# Editing a nanobody against a Peribacillus SAM-like domain protein

The target was a Peribacillus protein containing a phage integrase N-terminal SAM-like domain, and the sequence used may be just one domain of it. The site was a mostly helical surface with an adjoining loop.

Target sequence: MLIKDLLKEFSFDLQIKNYSKRTIESYKYNIDQLIMFLDKQHEISDIEDVSSLHIKRFVQYQLEIGNKSNYINTIIKSVRAFYGYLVSEE

Starting nanobody: QVQLVESGGGSVQAGGSLRLSCAASGNISKFYFMGWFRQGPGKEREGVASIAIRSGRTYYTDSVKGRFTISQDNAKNTIYLQMNSLKPEDTAMYFCAGVAVPPHDFLDSSEYDYWGRGTQVTVSS

In silico complex, binder last:
């Protein structure tokens, strides 16, 4: 399953749960950064091909491009919420 | 549009030092990366040093590590290249460059969108 399609499903689930538009846009923006990284650096677009090592490399990449730890932590929180959704939905 | 202007080039004997400056016409905080590239006679342009503007992280090609230092002064919208222990093989046209999106190879010239016109560095033996 394509990660970008699963993000659309997660977005819709957040809307049903009455999350604010600002919060949903923040999740989408942060998770899109992961999607772009996986596509450009690893040629990965399917969720089944993503490992914990890829997430560690994503964090390292965020540091290498000069983003600070507090900002990176907000991105990782969004990624964790997305994976929590995916696990709950199988 | 941000413009980049290099200065500080010149001729120096081997073992000498030079300091290059690259002044931006606008706010360099718009860039993810800025860097220095060089092109010797009959050679391809190669990355020398780059800096992540948001954090100050620096990256160097192996042949200049320990001799060259890239730095930034955000208040002056300027980056510098301090070049010490210069060798004849450092002779090249030196270019300043910048990119406003995150690069994936920090010393690859194809990743950079903004370019200065260059300044000549000549190192005689």
């Amino acid at each position: 399953m394509l990660i970008k399609d699963l993000l659309k499903e997660f977005s819709f689930d957040l809307q049903i749960k009455n999350y604010s538009k600002r919060t949903i846009e923040s999740y989408k923006y942060n998770i899109d950064q992961l999607i772009m990284f996986l596509d450009k650096q690893h040629e990965i677009s399917d969720i089944e091909d993503v490992s914990s090592l890829h997430i560690k490399r994503f964090v390292q990449y965020q540091l290498e491009i000069g983003n600070k730890s507090n900002y990176i932590n907000t991105i990782i929180k969004s990624v964790r919420a997305f994976y929590g959704y995916l696990v709950s939905e199988e | 549009q941000v413009q980049l202007v290099e200065s500080g080039g010149g001729s120096v004997q081997a073992g000498g030092s030079l300091r290059l400056s690259c002044a931006a016409s606008g706010n360099i905080s718009k860039f993810y990366f800025m860097g220095w590239f060089r092109q010797g006679p009959g050679k391809e342009r190669e990355g020398v040093a780059s800096i992540a503007i948001r954090s100050g992280r620096t990256y160097y090609t192996d042949s200049v590590k320990g001799r060259f230092t890239i730095s930034q002064d955000n208040a002056k919208n300027t980056i510098y290249l301090q070049m010490n222990s210069l060798k004849p093989e450092d002779t090249a046209m030196y270019f300043c460059a910048g990119v406003a999106v995150p690069p994936h190879d920090f010393l690859d010239s194809s990743e950079y969108d903004y370019w200065g016109r260059g300044t000549q560095v000549t190192v005689s033996s």

Every structure and binding effect described here was computed, and none was measured. Numbering is sequential along each chain and follows no antibody scheme.

The starting nanobody gathered Y32 and F33 from CDR1, and P102 and F106 from CDR3, around the target's I65. CDR2 met the target's L63 to N67 stretch, while CDR3 also reached its K40, Q41 and Y61. This design was the first running best, and all edits were to the binder.

## V101→F and H104→R

In CDR3, V101 had no steady target contact, while H104 lay against the target's K40, Q41 and Y61 and hydrogen-bonded to Q41. The pair was predicted to hurt binding. The mutant could not be placed reliably, and this comparison alone could not divide the blame.

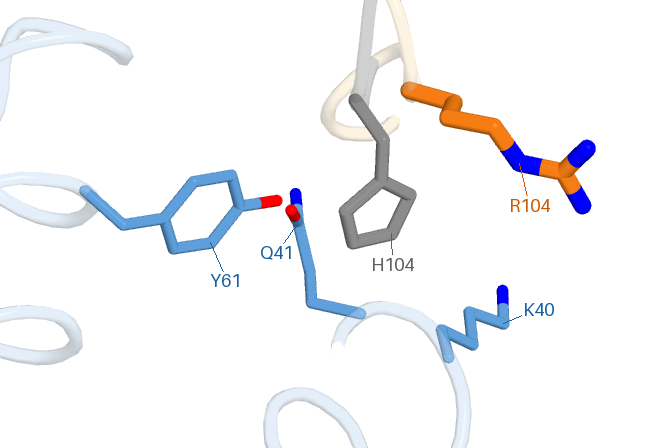
H104→R overlaid on the earlier pose near target K40, Q41 and Y61, with old side chains gray, new ones orange and target residues blue. Here and below, any dashes link polar atoms that lie close in one sampled model; the discussion ignores those that don't recur across predictions.

## A100→K and V101→F

Neither of these CDR3 residues touched the target consistently. With both replaced, the nanobody was expected to be a looser partner. Its placement became uncertain, and with no contact to lose, added bulk altering the loop was only a guess at the cause.

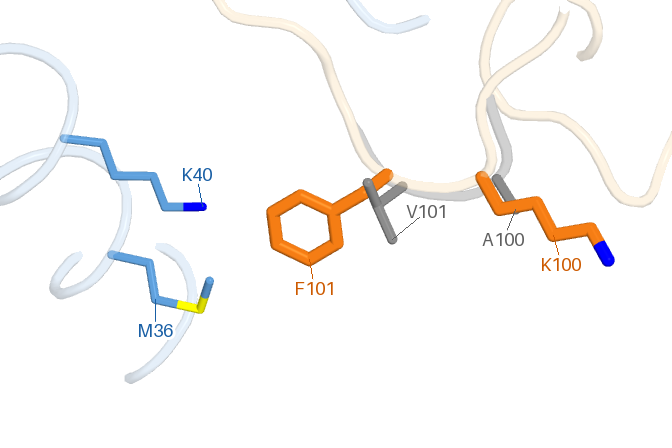
A100→K and V101→F overlaid on the earlier pose near target M36 and K40.

## F33→R and S55→F

F33 in CDR1 rested on the target's I65, and S55 in CDR2 on its G66. The predicted consequence was weakened binding, with no dependable pose. A charge beside isoleucine or a large ring against the target's loop could each have been responsible.

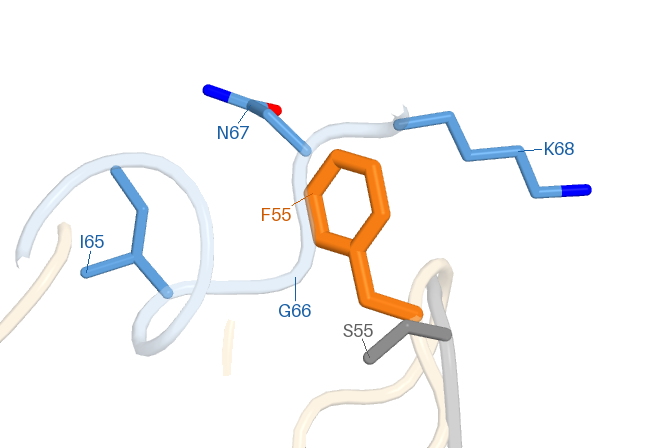
S55→F overlaid on the earlier pose near target I65, G66, N67 and K68.

## H104→R

This mutant changed only the histidine that sat against the target's K40, Q41 and Y61. In terms of predicted binding, it was a step backward, and its position was unresolved. With the rest of CDR3 as it stood, the longer, charged arginine perhaps could not reproduce histidine's fit beside K40.

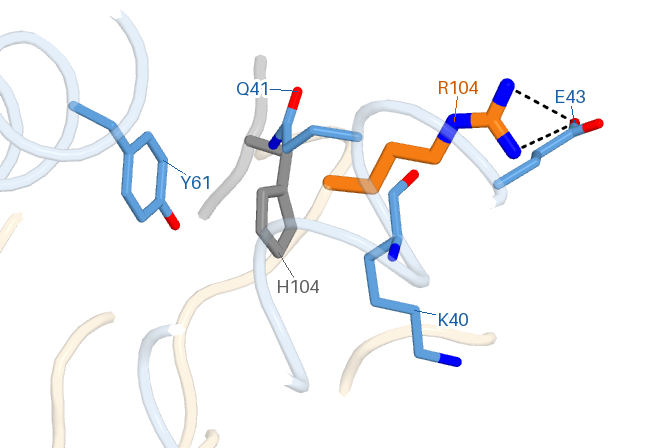
H104→R with target K40, Q41, E43 and Y61.

## Y32→H and P102→E

Y32 and P102 both leaned on the target's I65. In the prediction, the pair seemed to hurt binding, and no clear arrangement emerged. Both replacements were more polar, which may have suited the isoleucine poorly, and losing proline may also have loosened CDR3.

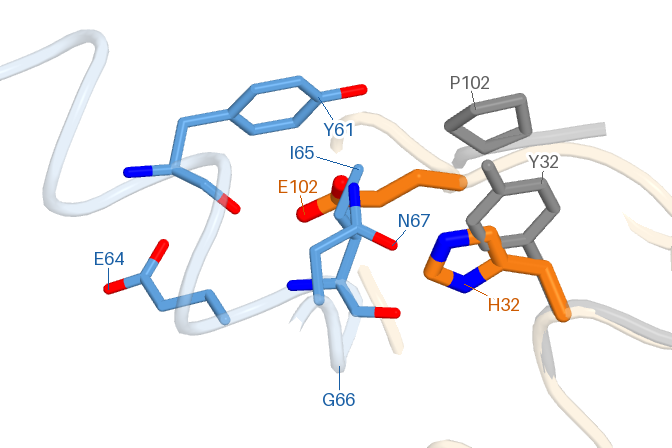
Y32→H and P102→E overlaid on the earlier pose near target Y61, E64, I65, G66 and N67.

## R57→K and F106→Y

R57 in CDR2 lay along the target's L63 and E64, hydrogen-bonding to the L63 backbone, while F106 covered E64 and I65. The modelled complex was likely looser than with the running best, and its geometry was doubtful. Both edits were conservative, but lysine lacks arginine's spread of hydrogen-bond donors and tyrosine adds a hydroxyl to accommodate, so either might have mattered.

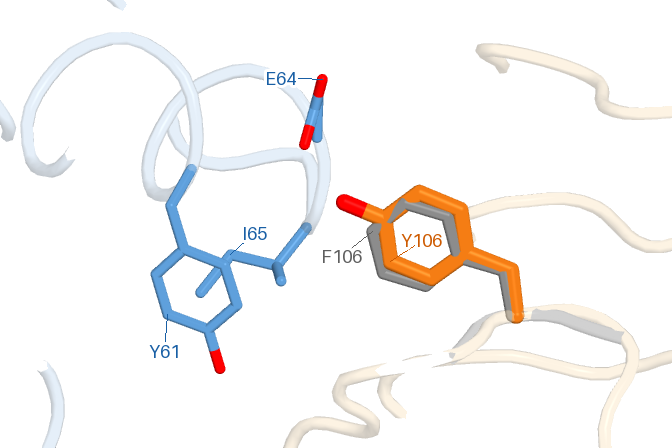
F106→Y overlaid on the earlier pose near target Y61, E64 and I65.

## V101→F

Here the valine, which had no lasting target contact, was replaced alone. The edit was predicted to hurt binding, leaving no trustworthy pose. The contacts did not explain why, but this edit could have sufficed to set back both earlier mutants that carried it.

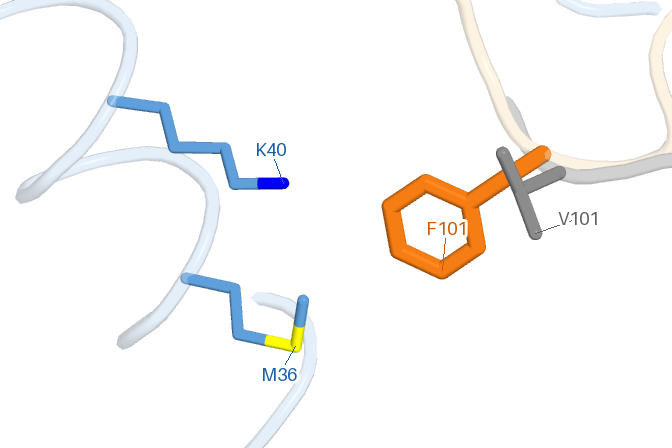
V101→F overlaid on the earlier pose near target M36 and K40.

## P103→I and H104→R

P103 hydrogen-bonded through its backbone to the target's Y61, and H104 met K40, Q41 and Y61. With both edits, the nanobody was predicted to be a far tighter partner, and this mutant became the running best.

I103 kept the backbone bond and R104 only grazed Q41, but the whole pose shifted. The binder's Y32 gained hydrogen bonds to the target's Q33 and Q62, and its R54 settled against Y71. In exchange, R54 lost its hydrogen bond to N67, Y59 lost its bond to the E64 backbone, and P102 left I65.

Since H104→R alone had ranked worse, P103→I made the difference in that background, perhaps because removing proline's constraint let CDR3 reseat. Whether isoleucine needed the arginine beside it was not tested.

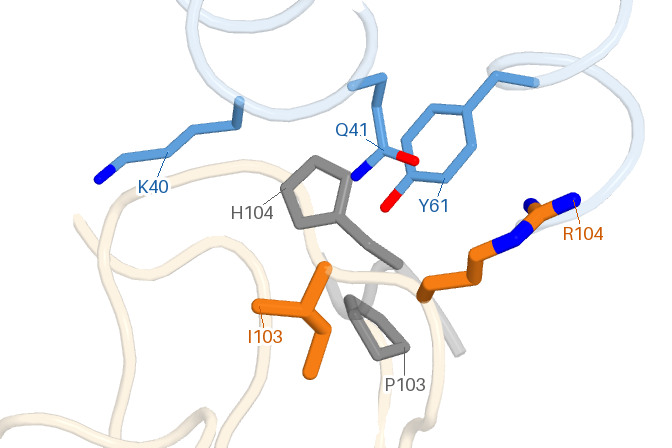
P103→I and H104→R with target K40, Q41 and Y61.

## R54→T

R54 in CDR2 now lay against the target's N67 and Y71. The computed consequence of threonine was greatly weakened binding, with no settled pose. This short side chain probably could not reach Y71, whose ring can favor arginine's flat, positively charged tip.

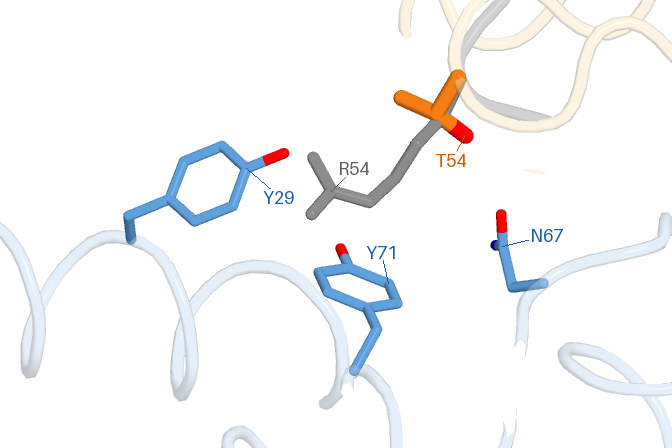
R54→T overlaid on the earlier pose near target Y29, N67 and Y71.

## A52→G and S55→G

In CDR2, A52 brushed the target's I65, while S55 hydrogen-bonded to the I65 backbone and nestled against G66 and N67. For predicted binding, the pair was a step backward. G52 made no steady contact, and G55 offered only a backbone hydrogen bond to N67. Lost side-chain contacts and a more flexible loop were both plausible costs.

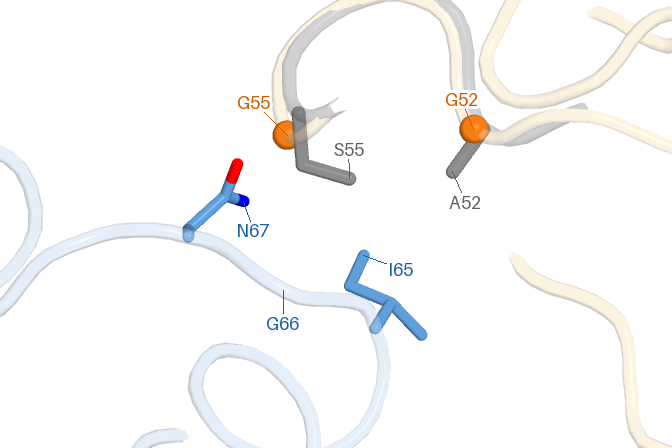
A52→G and S55→G with target I65, G66 and N67.

## R54→Y

This mutant put an aromatic ring in place of the arginine beside the target's N67 and Y71. The model suggested that it hurt binding badly, and could not dock it convincingly. Tyrosine might in principle stack on Y71, so the result suggested that arginine's charge or flexible reach mattered more than a flat surface.

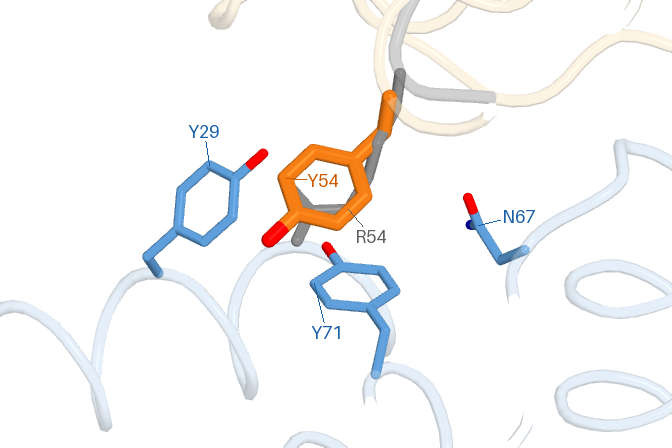
R54→Y with target Y29, N67 and Y71.

## Y32→K and V101→Q

Y32 hydrogen-bonded to the target's Q33 and Q62 while resting on I65, and V101 now touched M36 and K40. The predicted complex was likely far looser, with an uncertain pose. Lysine probably could not replace both tyrosine's ring and its hydroxyl, and glutamine brought polarity beside methionine, though their effects were not separated.

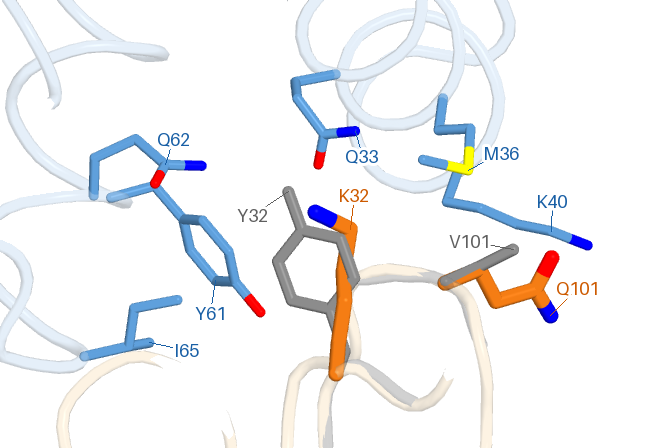
Y32→K and V101→Q overlaid on the earlier pose near target Q33, M36, K40, Y61, Q62 and I65.

## A100→K

A100 made only glancing contact with the target's M36. Lysine was predicted to help binding, and this mutant, which retained I103 and R104, became the running best. K100 was just as marginal against M36, so its contacts did not explain the gain. Its earlier setback had come alongside V101→F and before the pose shifted.

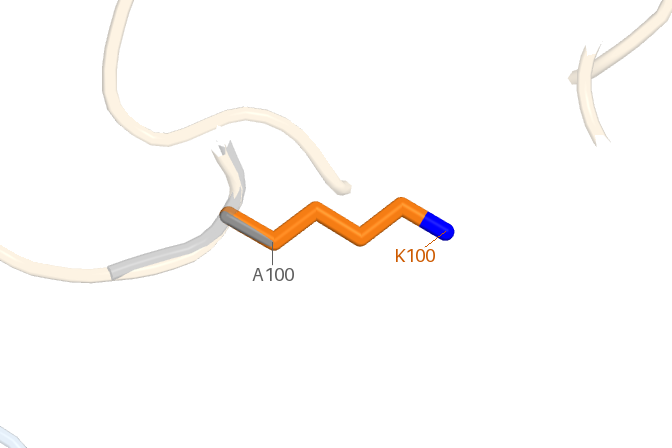
A100→K, with no target residue close enough to be drawn.

## R54→N and S55→K

R54 rested on the target's Y71, and S55 hydrogen-bonded to the I65 backbone beside G66 and N67. With these edits, the nanobody was expected to be a far looser partner, and it had no reliable placement. Asparagine likely shared threonine's lack of reach, while lysine may have crowded the target's loop.

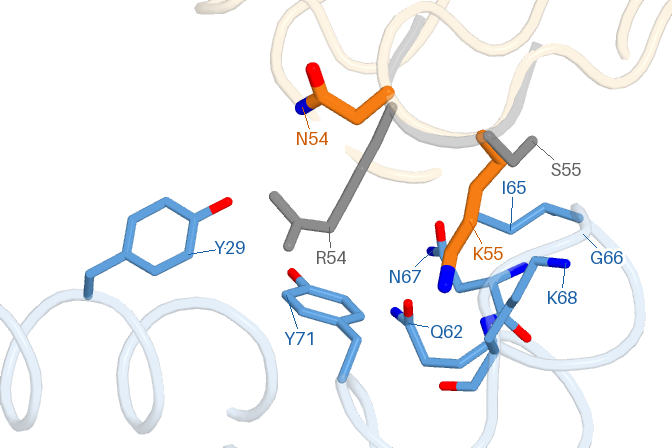
R54→N and S55→K overlaid on the earlier pose near target Y29, Q62, I65, G66, N67, K68 and Y71.

## P102→E and R104→I

P102 now sat against the target's M36, F37 and Y61, and R104 lay along Q41, hydrogen-bonding to its side chain and backbone. The predicted consequence was much weaker binding, with the pose unresolved. Glutamate brought a charge to a hydrophobic patch and isoleucine's side chain could not hydrogen-bond, so either could have accounted for it.

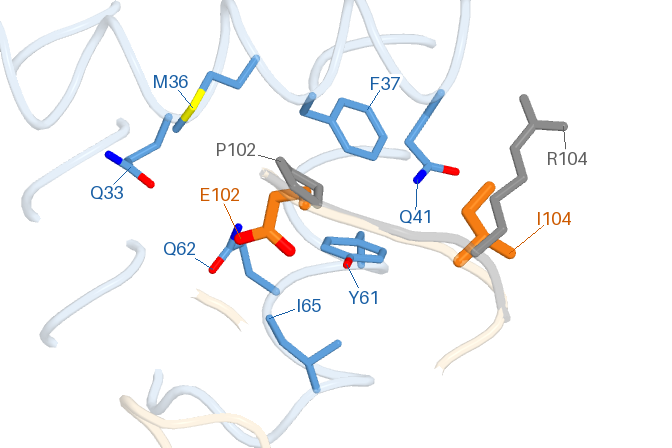
P102→E and R104→I overlaid on the earlier pose near target Q33, M36, F37, Q41, Y61, Q62 and I65.

## R54→W

Tryptophan replaced the arginine lying against the target's Y71. In terms of modelled binding, this was a large step backward, and no credible pose was found. Like tyrosine, a broad neutral ring apparently could not stand in for a long, flexible cation.

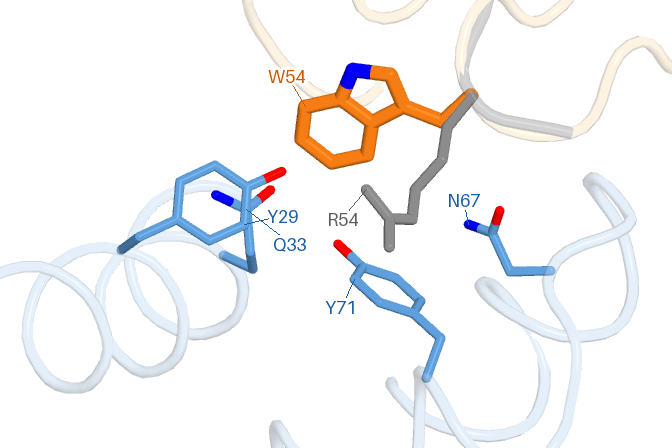
R54→W overlaid on the earlier pose near target Y29, Q33, N67 and Y71.

## The overall best design

The best design carried A100→K, P103→I and H104→R, all in CDR3. Its predicted binding was far better than the starting nanobody's, and its interface was modelled with confidence.

Final nanobody: QVQLVESGGGSVQAGGSLRLSCAASGNISKFYFMGWFRQGPGKEREGVASIAIRSGRTYYTDSVKGRFTISQDNAKNTIYLQMNSLKPEDTAMYFCAGVKVPIRDFLDSSEYDYWGRGTQVTVSS

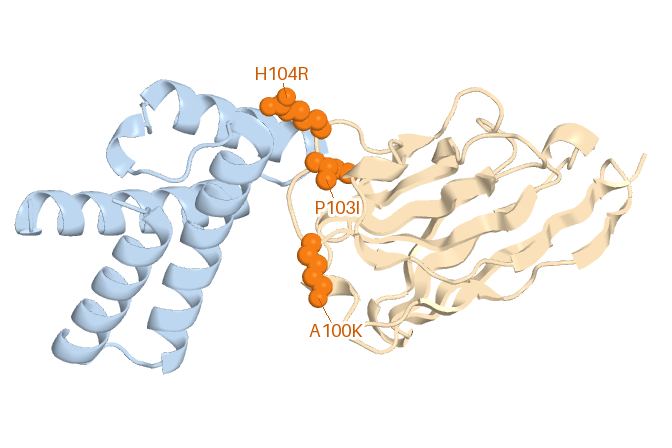
The whole final complex, with the target pale blue, the binder pale orange and side chains that differ from the start as orange spheres.

## What this target wants from a binder

The predictions favored aromatic cover for the target's I65, supplied by the binder's Y32, F33 and F106, with Y32 also hydrogen-bonding to Q33 and Q62. In CDR2, they favored a small serine at 55 and arginine at 57, bonding to the target's I65 and E64 backbones. These preferences rested on paired edits. The clearest evidence was for the binder's R54 against the target's Y71, where threonine, tyrosine and tryptophan each fared far worse alone.

In CDR3, the predictions favored compact nonpolar residues, with V101 against the target's K40 and P102 against its M36, F37 and Y61. I103 held the backbone bond to Y61, and R104 bonded to Q41 but was favored only alongside I103. K100 helped for no evident reason.

The changes to avoid were replacing R54, adding phenylalanine at 101 (tested only in the starting pose) and, less certainly, putting charges at 32, 33 or 102, or bulk at 55.